# Editing a minibinder against a CoA-binding domain-containing protein

The target is a CoA-binding domain-containing protein from Candidatus Falkowbacteria.

Target sequence: MRLTKNKIVAVVGASADPEKYGNKILNTLKVKGVKVYPVNPKADCIGGLRVWHSLKELPEKPDIISIVVPPAVSLQIVEQAKELGFDNLWFQPGSFDEQVIKKAESLNLNIEIEACILVAAISL

Starting binder sequence: SERANAERMARRLAELIGQLERAHAAGDREAFRTNYAYLKVNKDFFVQALRDYGREGDPGFRAMIREVDRVLARLEPYL

Predicted complex (target, then binder):
């Protein structure tokens, strides 16, 4: 799974709080020219971007889903991603546990759990 | 469980310390900067997970955070 400027990224767990990684990831991808969709069930706008309340509401298929939510929420995202045909999940630390990984693997999804999408974005 | 996940994250931090120090010793500048960022990001998420789990007071987890902070501070001048 490789991040490039022509990829479409959905950021699940996007945040308006500049101290949170959901904000740092979103802003860095945006500044680097990556097309990003912030996903958050409670917010309507972050950093001048429209926020989508679920993966199902996205206007197009993302190439990568960046996951920055707790493991219990990640389980739901894994199931939703499979149902929608969104195959590429990039997990930040703390967004997965063994149960999340086993579920994603059982559904034959592509997962990244070691590299950090923020670090990859900075290098673009 | 929350404790098992916190323990997994702590083990990952220990692994990342080793990776960072090896990259530094090898003089691999790109790997050094990448692993420095990985360690910092993983530590920040670990701290947040401990807050969410109510385990910030655990002596072993606190000791791991101090060790990571010590390593980051020591190696920062070489970035």
């Amino acid at each position: 799974m490789r991040l490039t400027k022509n990829k479409i990224v959905a950021v699940v767990g996007a945040s308006a709080d500049p101290e949170k990684y959901g904000n740092k990831i979103l802003n860095t991808l945006k500044v680097k020219g990556v097309k990003v969709y912030p996903v958050n069930p409670k917010a309507d706008c972050i950093g001048g971007l429209r926020v989508w309340h679920s993966l199902k509401e996205l206007p197009e298929k993302p190439d990568i889903i960046s996951i920055v939510v707790p493991p219990a929420v990640s389980l739901q995202i894994v199931e939703q991603a499979k149902e929608l045909g969104f195959d590429n999940l990039w997990f930040q630390p703390g967004s997965f546990d063994e149960q999340v990984i086993k579920k994603a693997e059982s559904l034959n999804l592509n997962i990244e759990i070691e590299a950090c999408i923020l670090v990859a974005a900075i290098s673009l | 469980s929350e404790r098992a996940n916190a323990e997994r994250m702590a083990r990952r931090l220990a692994e990342l310390i080793g990776q960072l120090e090896r990259a530094h010793a090898a003089g691999d500048r790109e790997a050094f900067r990448t692993n420095y960022a990985y360690l910092k990001v993983n530590k920040d998420f670990f701290v947040q997970a401990l807050r969410d789990y109510g385990r910030e007071g655990d002596p072993g987890f606190r000791a791991m955070i101090r060790e990571v902070d010590r390593v980051l501070a020591r190696l920062e001048p070489y970035l």

Every structure and every change in binding described here is a prediction, with nothing measured.

1. Asn5Phe, in the binder's first helix, ranks far worse than the starting design. Asn5 rests against target Asp97, whereas the variant cannot be placed reliably on the target. A large nonpolar ring may be a poor neighbor for that acidic loop residue. The starting sequence remains the working design.

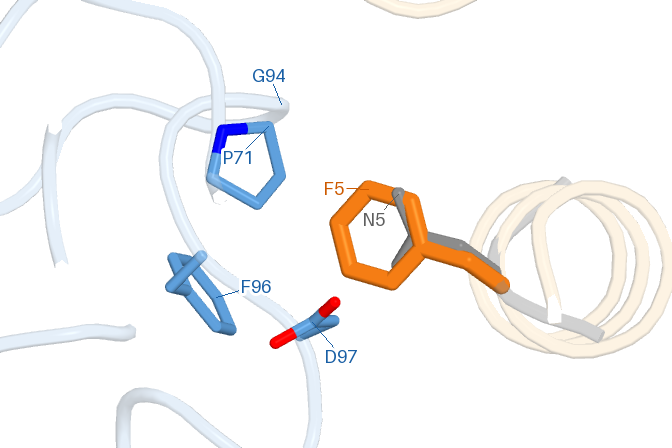
Asn5Phe, laid onto the earlier pose near target Gly94, Phe96 and Asp97, with the old side chain gray, the new one orange and target residues blue. In every panel, a dashed line is a polar contact in that particular model; some don't hold up in repeat predictions, and the text doesn't count them.

2. Phe45Tyr in the second helix and Gly60Glu in the third together rank better. Tyr45 keeps the ring's contacts with target Tyr21, Gln92 and Pro93, trades Val68 for Gly94, and adds a hydrogen bond to Gln92. Binder Met9 loses its packing against Gly94. Position 60 has no lasting target contact either way, so the new hydroxyl is the likelier cause, though it is not tested alone. Both edits are kept.

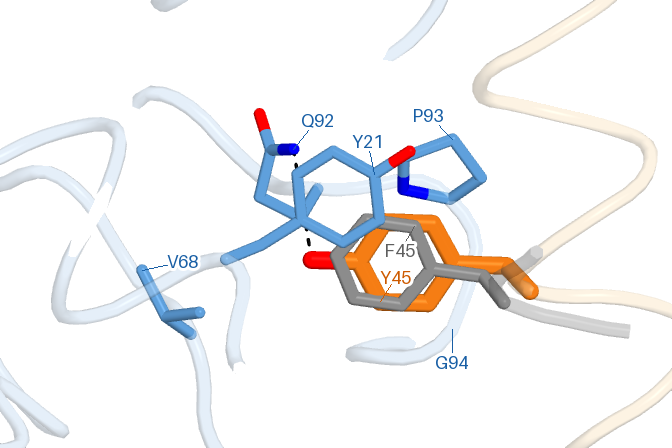
Phe45Tyr among target Tyr21, Val68, Gln92, Pro93 and Gly94.

3. Tyr38Glu, in the second helix, is computed to be favorable. Like the tyrosine, Glu38 lies against target Ala115, Cys116 and Val119, but it also hydrogen-bonds to the Cys116 backbone. Its methylenes probably preserve the packing while its carboxylate satisfies a loop NH. Binder Val41 loses contact with target Pro93. Glu38 joins the working design.

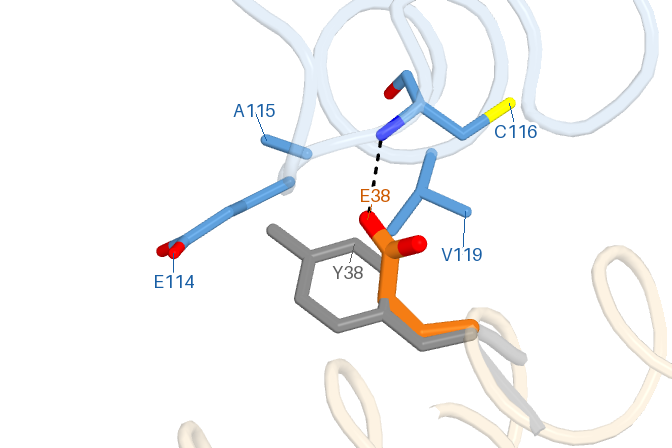
Tyr38Glu beside target Glu114, Ala115, Cys116 and Val119.

4. The calculation favors Ala37Leu in the second helix combined with Pro77Arg in the third. Leu37 meets target Val119, as alanine does, and binder Val41 regains target Pro93. Neither residue at position 77 holds a target contact. Leucine may cover the nonpolar valine more fully, and removing proline may steady the third helix, but the two effects cannot be separated. Both edits carry forward.

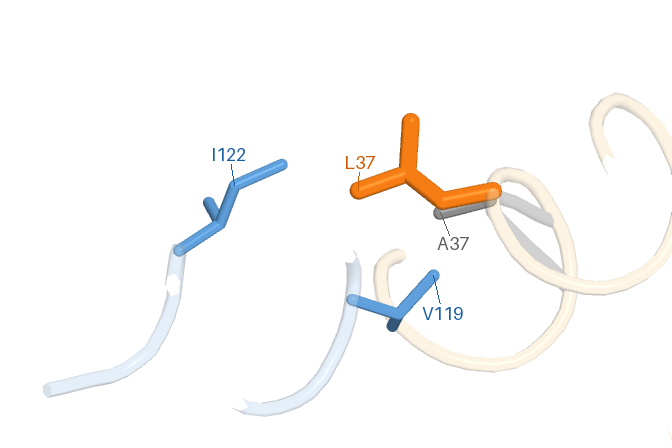
Ala37Leu with target Val119 and Ile122.

5. Arg8Tyr in the first helix, paired with Leu37Ile, ranks far worse. Arg8 lies against target Phe96 and hydrogen-bonds to the backbone of Pro93 and Phe96; tyrosine retains only the packing. Ile37 adds target Ile122 and binder Thr34 settles against target Val119, while binder Tyr45 loses target Gly94. The missing hydrogen bonds are a plausible cause, though isoleucine may contribute. Neither edit is kept.

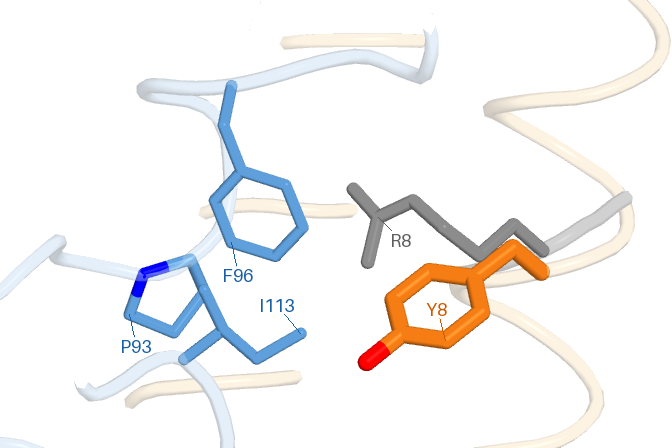
Arg8Tyr near target Pro93, Phe96 and Ile113.

6. Arg8Ile alone is strongly disfavored by the calculation. Ile8 makes no sustained contact with the target, and binder Asn5, Val41 and Tyr45 lose target Asp97, Pro93 and Gly94, respectively, although binder Leu37 gains Ile122. Arginine's reach and hydrogen-bond donors appear to anchor the binder along this loop, and Arg8 stays.

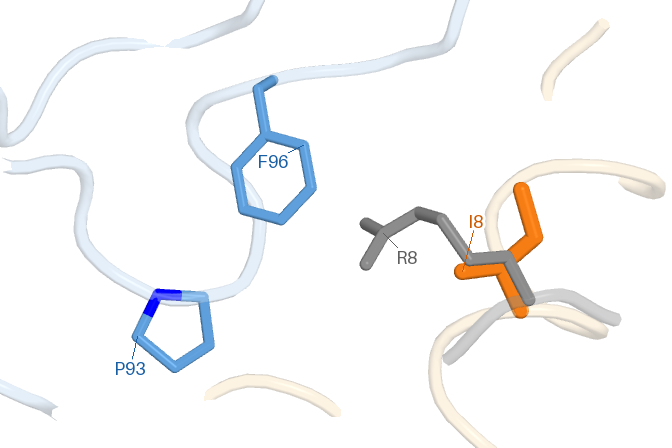
Arg8Ile beside target Pro93 and Phe96.

7. With Glu38Lys and Asp44Asn, both in the second helix, the design is much less likely to bind, by the model. In the working design, Glu38 hydrogen-bonds to the target's Cys116 backbone and Asp44 to its Tyr21. The variant yields no dependable arrangement to compare. Lysine reverses the charge and cannot accept a hydrogen bond, making it the likelier culprit. Both edits are dropped.

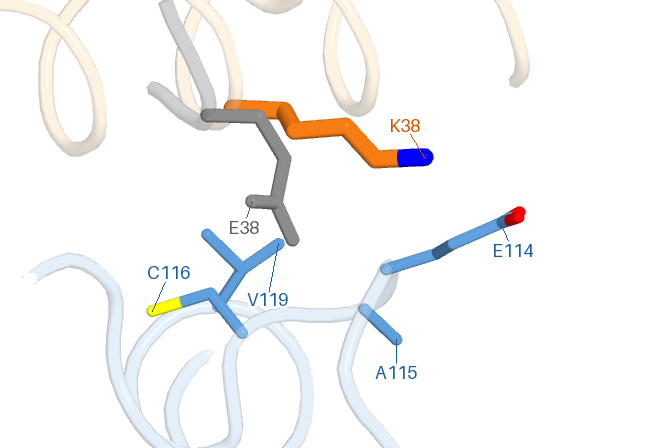
Glu38Lys with target Glu114, Ala115, Cys116 and Val119.

8. Met9His in the first helix, with Asp44Ile, is computed to be highly unfavorable. Met9 only grazes target Pro93 and Gly94, while Asp44 both touches and hydrogen-bonds to target Tyr21. Isoleucine cannot make that bond, and histidine may fit poorly by the loop, but the variant's placement is too uncertain to tell. The working design is unchanged.

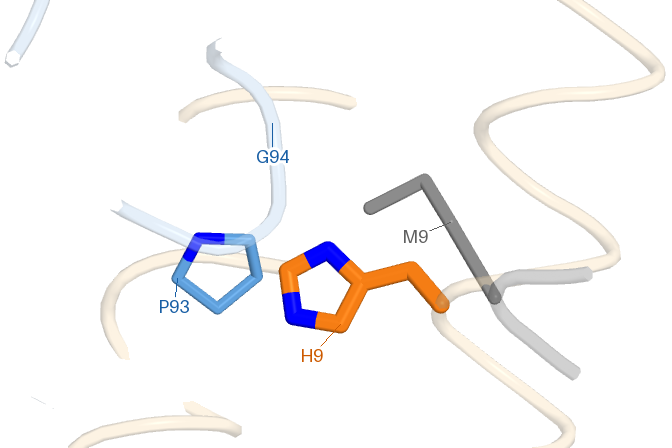
Met9His near target Pro93 and Gly94.

9. Thr34Leu and Glu38Trp, both in the second helix, rank far worse. Leu34 firms up a marginal contact with target Val119, Trp38 adds target Pro93 to the glutamate's packing partners, and binder Arg12 forms a salt bridge with target Glu114. However, target Cys116 loses both its backbone hydrogen bond to position 38 and its contact with binder Val41. The added contacts seem a poor exchange for these, and the pair is discarded.

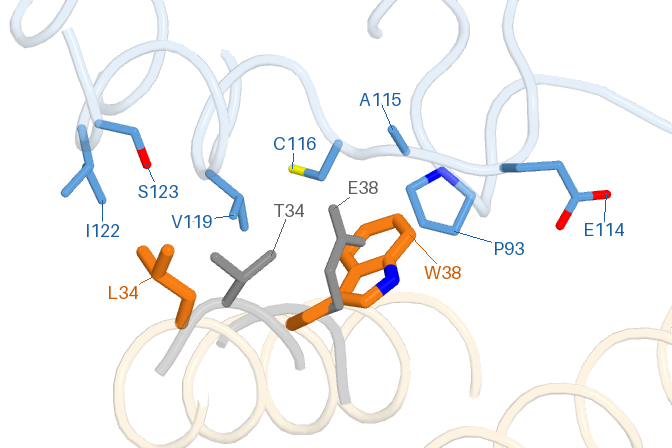
Glu38Trp and Thr34Leu with target Pro93, Glu114, Ala115, Cys116 and Val119.

10. The calculation strongly disfavors Glu38Asp. Aspartate keeps the charge but is one methylene shorter, and it merely brushes target Cys116 and Val119, without the backbone hydrogen bond. Binder Val41 also loses target Pro93 and Cys116. Negative charge apparently needs enough reach to be useful here, so Glu38 is retained.

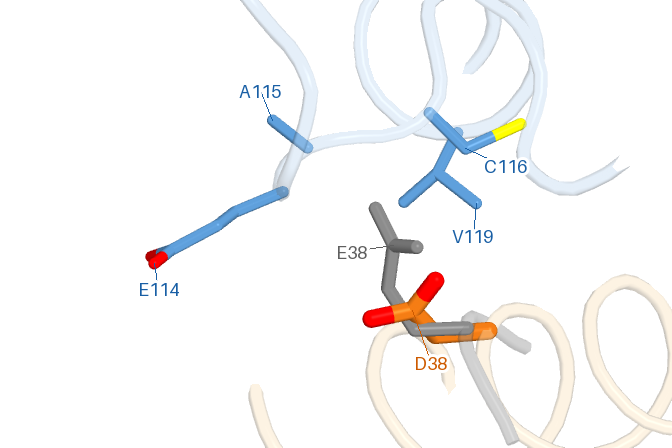
Glu38Asp beside target Ala115, Cys116 and Val119.

11. Val41Ser, in the second helix, makes binding much less likely, by the model. Valine sits among target Tyr21, Pro93 and Cys116, while serine reaches only Cys116. Binder Met9 gains target Pro93 and Gly94 as binder Tyr45 loses Gly94. A small polar side chain probably leaves this largely nonpolar site underfilled. Val41 stays.

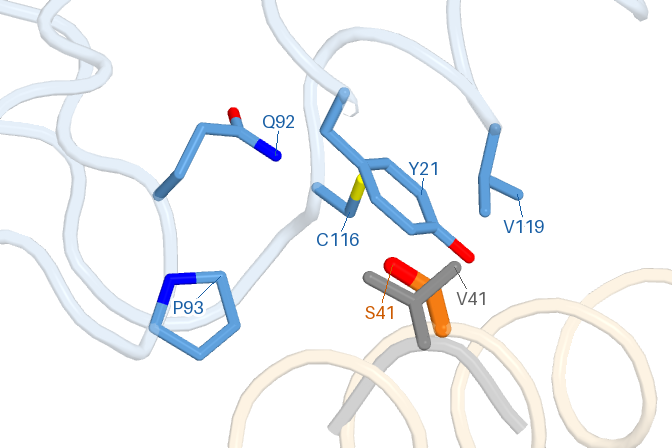
Val41Ser among target Tyr21, Pro93 and Cys116.

12. Glu38Ile ranks far below the working design. Isoleucine holds on to target Val119 but gives up Ala115 and Cys116, including the backbone hydrogen bond. This suggests that a branched hydrocarbon cannot stand in for a long side chain with a polar tip. The edit is not kept.

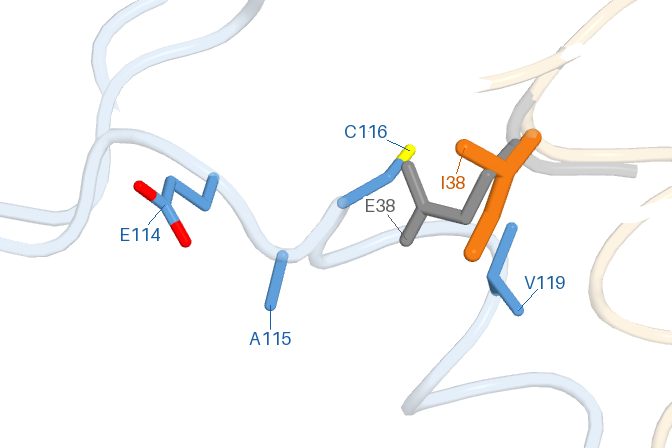
Glu38Ile near target Ala115, Cys116 and Val119.

13. Asn5His is computed to be very unfavorable. Histidine keeps the contact with target Asp97 and gains a hydrogen bond to the target's Phe96 backbone, but binder Arg8 loses its own bond there. The two side chains may compete for one partner, with arginine the more valuable donor. Asn5 remains.

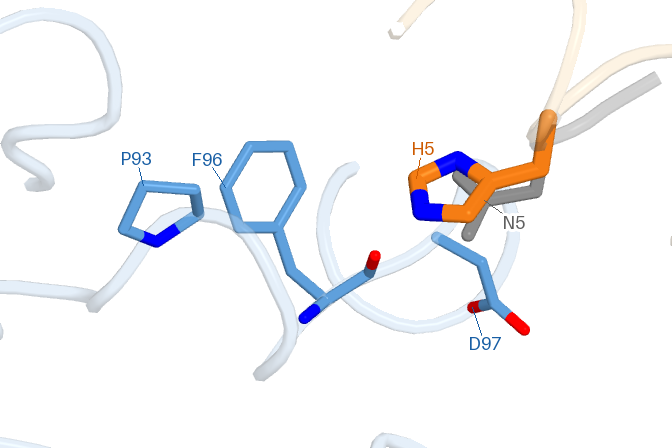
Asn5His with target Pro93, Phe96 and Asp97.

14. Asn5Trp is heavily disfavored by the calculation. Where asparagine touches only target Asp97, tryptophan spreads over Phe96, Asp97 and Glu98 and hydrogen-bonds to the Phe96 backbone. Binder Thr34 gains target Val119, but binder Arg8 loses both its bond and its packing with Phe96. As with histidine, the ring seems to displace the arginine, and the edit is dropped.

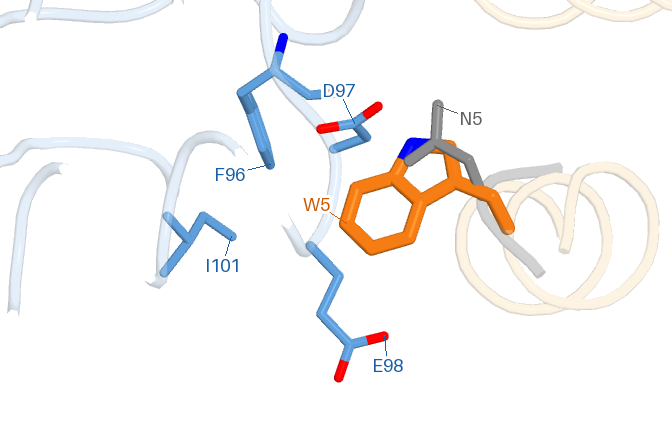
Asn5Trp beside target Phe96, Asp97, Glu98 and Ile101.

15. Val41Ile with Asp44Asn ranks about level with the working design. Ile41 keeps target Tyr21 and Cys116 and exchanges Pro93 for Leu118, while binder Thr34 gains target Val119. Asn44 preserves both the packing and the hydrogen bond with target Tyr21. The charge at position 44 therefore looks dispensable, which points further toward lysine as the problem in trial 7. Neither edit is adopted.

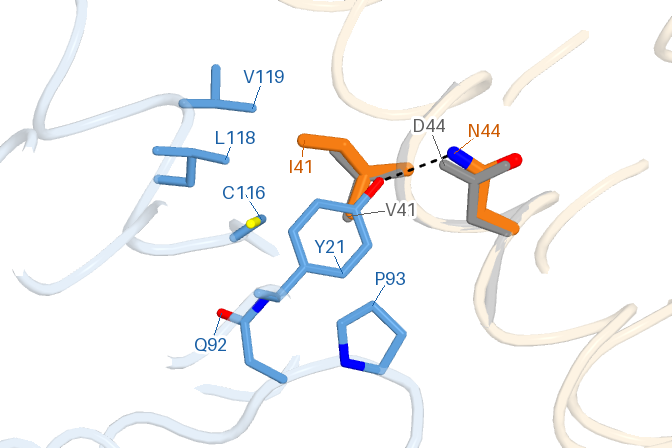
Val41Ile and Asp44Asn with target Tyr21, Pro93, Cys116 and Leu118.

16. Val41Ala and Asn42Gly, neighbors in the second helix, rank far worse. Ala41 still reaches target Tyr21 and Cys116, but both positions lose Pro93. Binder Met9 again picks up target Pro93 and Gly94, and binder Tyr45 loses Gly94. Thinner packing around the proline and a helix loosened by glycine could both contribute. The pair is set aside.

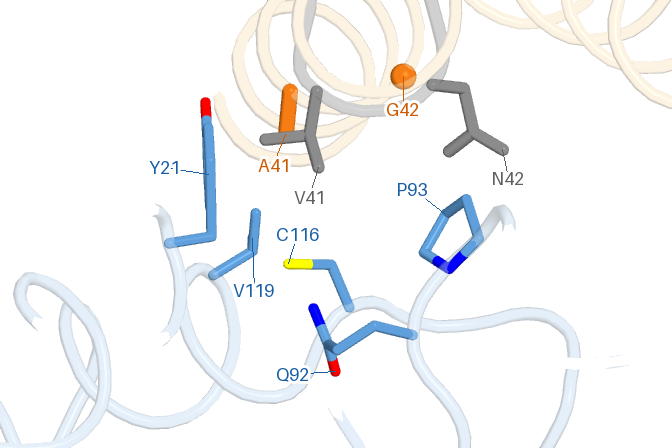
Val41Ala and Asn42Gly near target Tyr21, Gln92, Pro93 and Cys116.

17. Thr34Ile with Glu38Asp is computed to be unfavorable. Ile34 rests against target Val119, which threonine only skims, but Asp38 again lacks the bond to the target's Cys116 backbone and most of the glutamate's packing. The setback is smaller than for Glu38Asp alone, suggesting that isoleucine partly compensates. Neither edit carries forward.

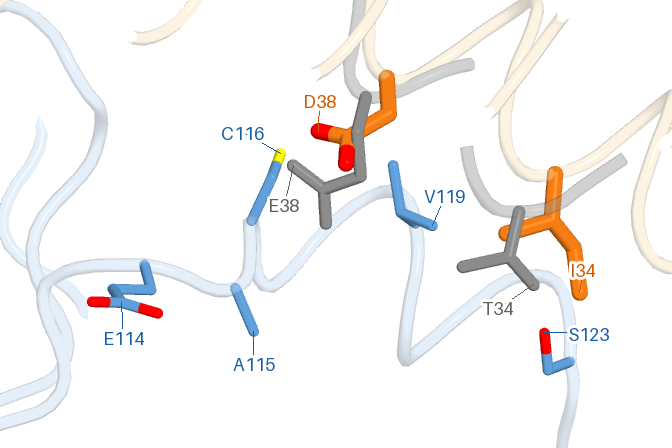
Glu38Asp and Thr34Ile with target Ala115, Cys116, Val119 and Ser123.

The best design overall is the one from trial 4, carrying Ala37Leu, Tyr38Glu, Phe45Tyr, Gly60Glu and Pro77Arg. It ranks far better than the start, and its interface is predicted with confidence.

Final binder sequence: SERANAERMARRLAELIGQLERAHAAGDREAFRTNYLELKVNKDYFVQALRDYGREGDPEFRAMIREVDRVLARLERYL

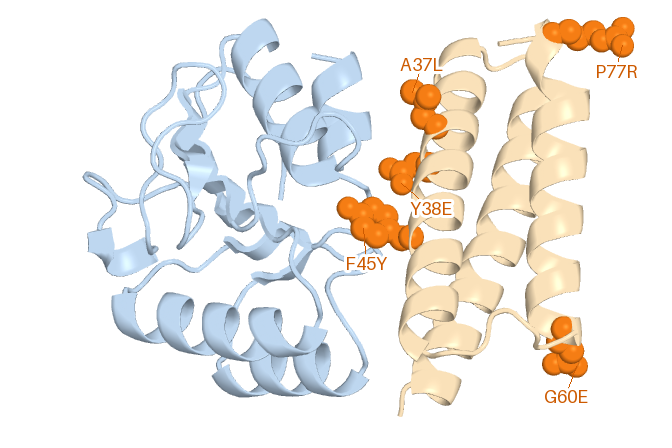
The final complex, with the target pale blue, the binder pale orange and side chains that differ from the start as orange spheres.

The predictions favor a binder that hydrogen-bonds to the backbone of two target loops and packs closely around those bonds. From the first helix, Arg8 supplies a long donor for target Pro93 and Phe96. A compact Asn5 sits by target Asp97, and Arg12, never edited, bonds to the target's Glu114 backbone. From the second helix, Glu38 supplies an acceptor long enough to reach target Cys116.

Around these anchors, the model prefers a medium nonpolar side chain at binder position 41, valine or apparently isoleucine, and a hydrogen-bonding partner for target Tyr21 at 44, aspartate or apparently asparagine. Binder Tyr45, bonded to target Gln92, and Leu37, against target Val119, both belong to favorable pairs of edits, while binder Asn42 helps cover target Pro93.

The predictions argue against rings at binder position 5, replacing Arg8 with a residue that loses its backbone bonds, shorter, nonpolar, bulky or probably positive residues at 38, and shrinking the side chains that face target Pro93. Extra contacts are not favored when they cost a backbone hydrogen bond from binder Arg8 or Glu38.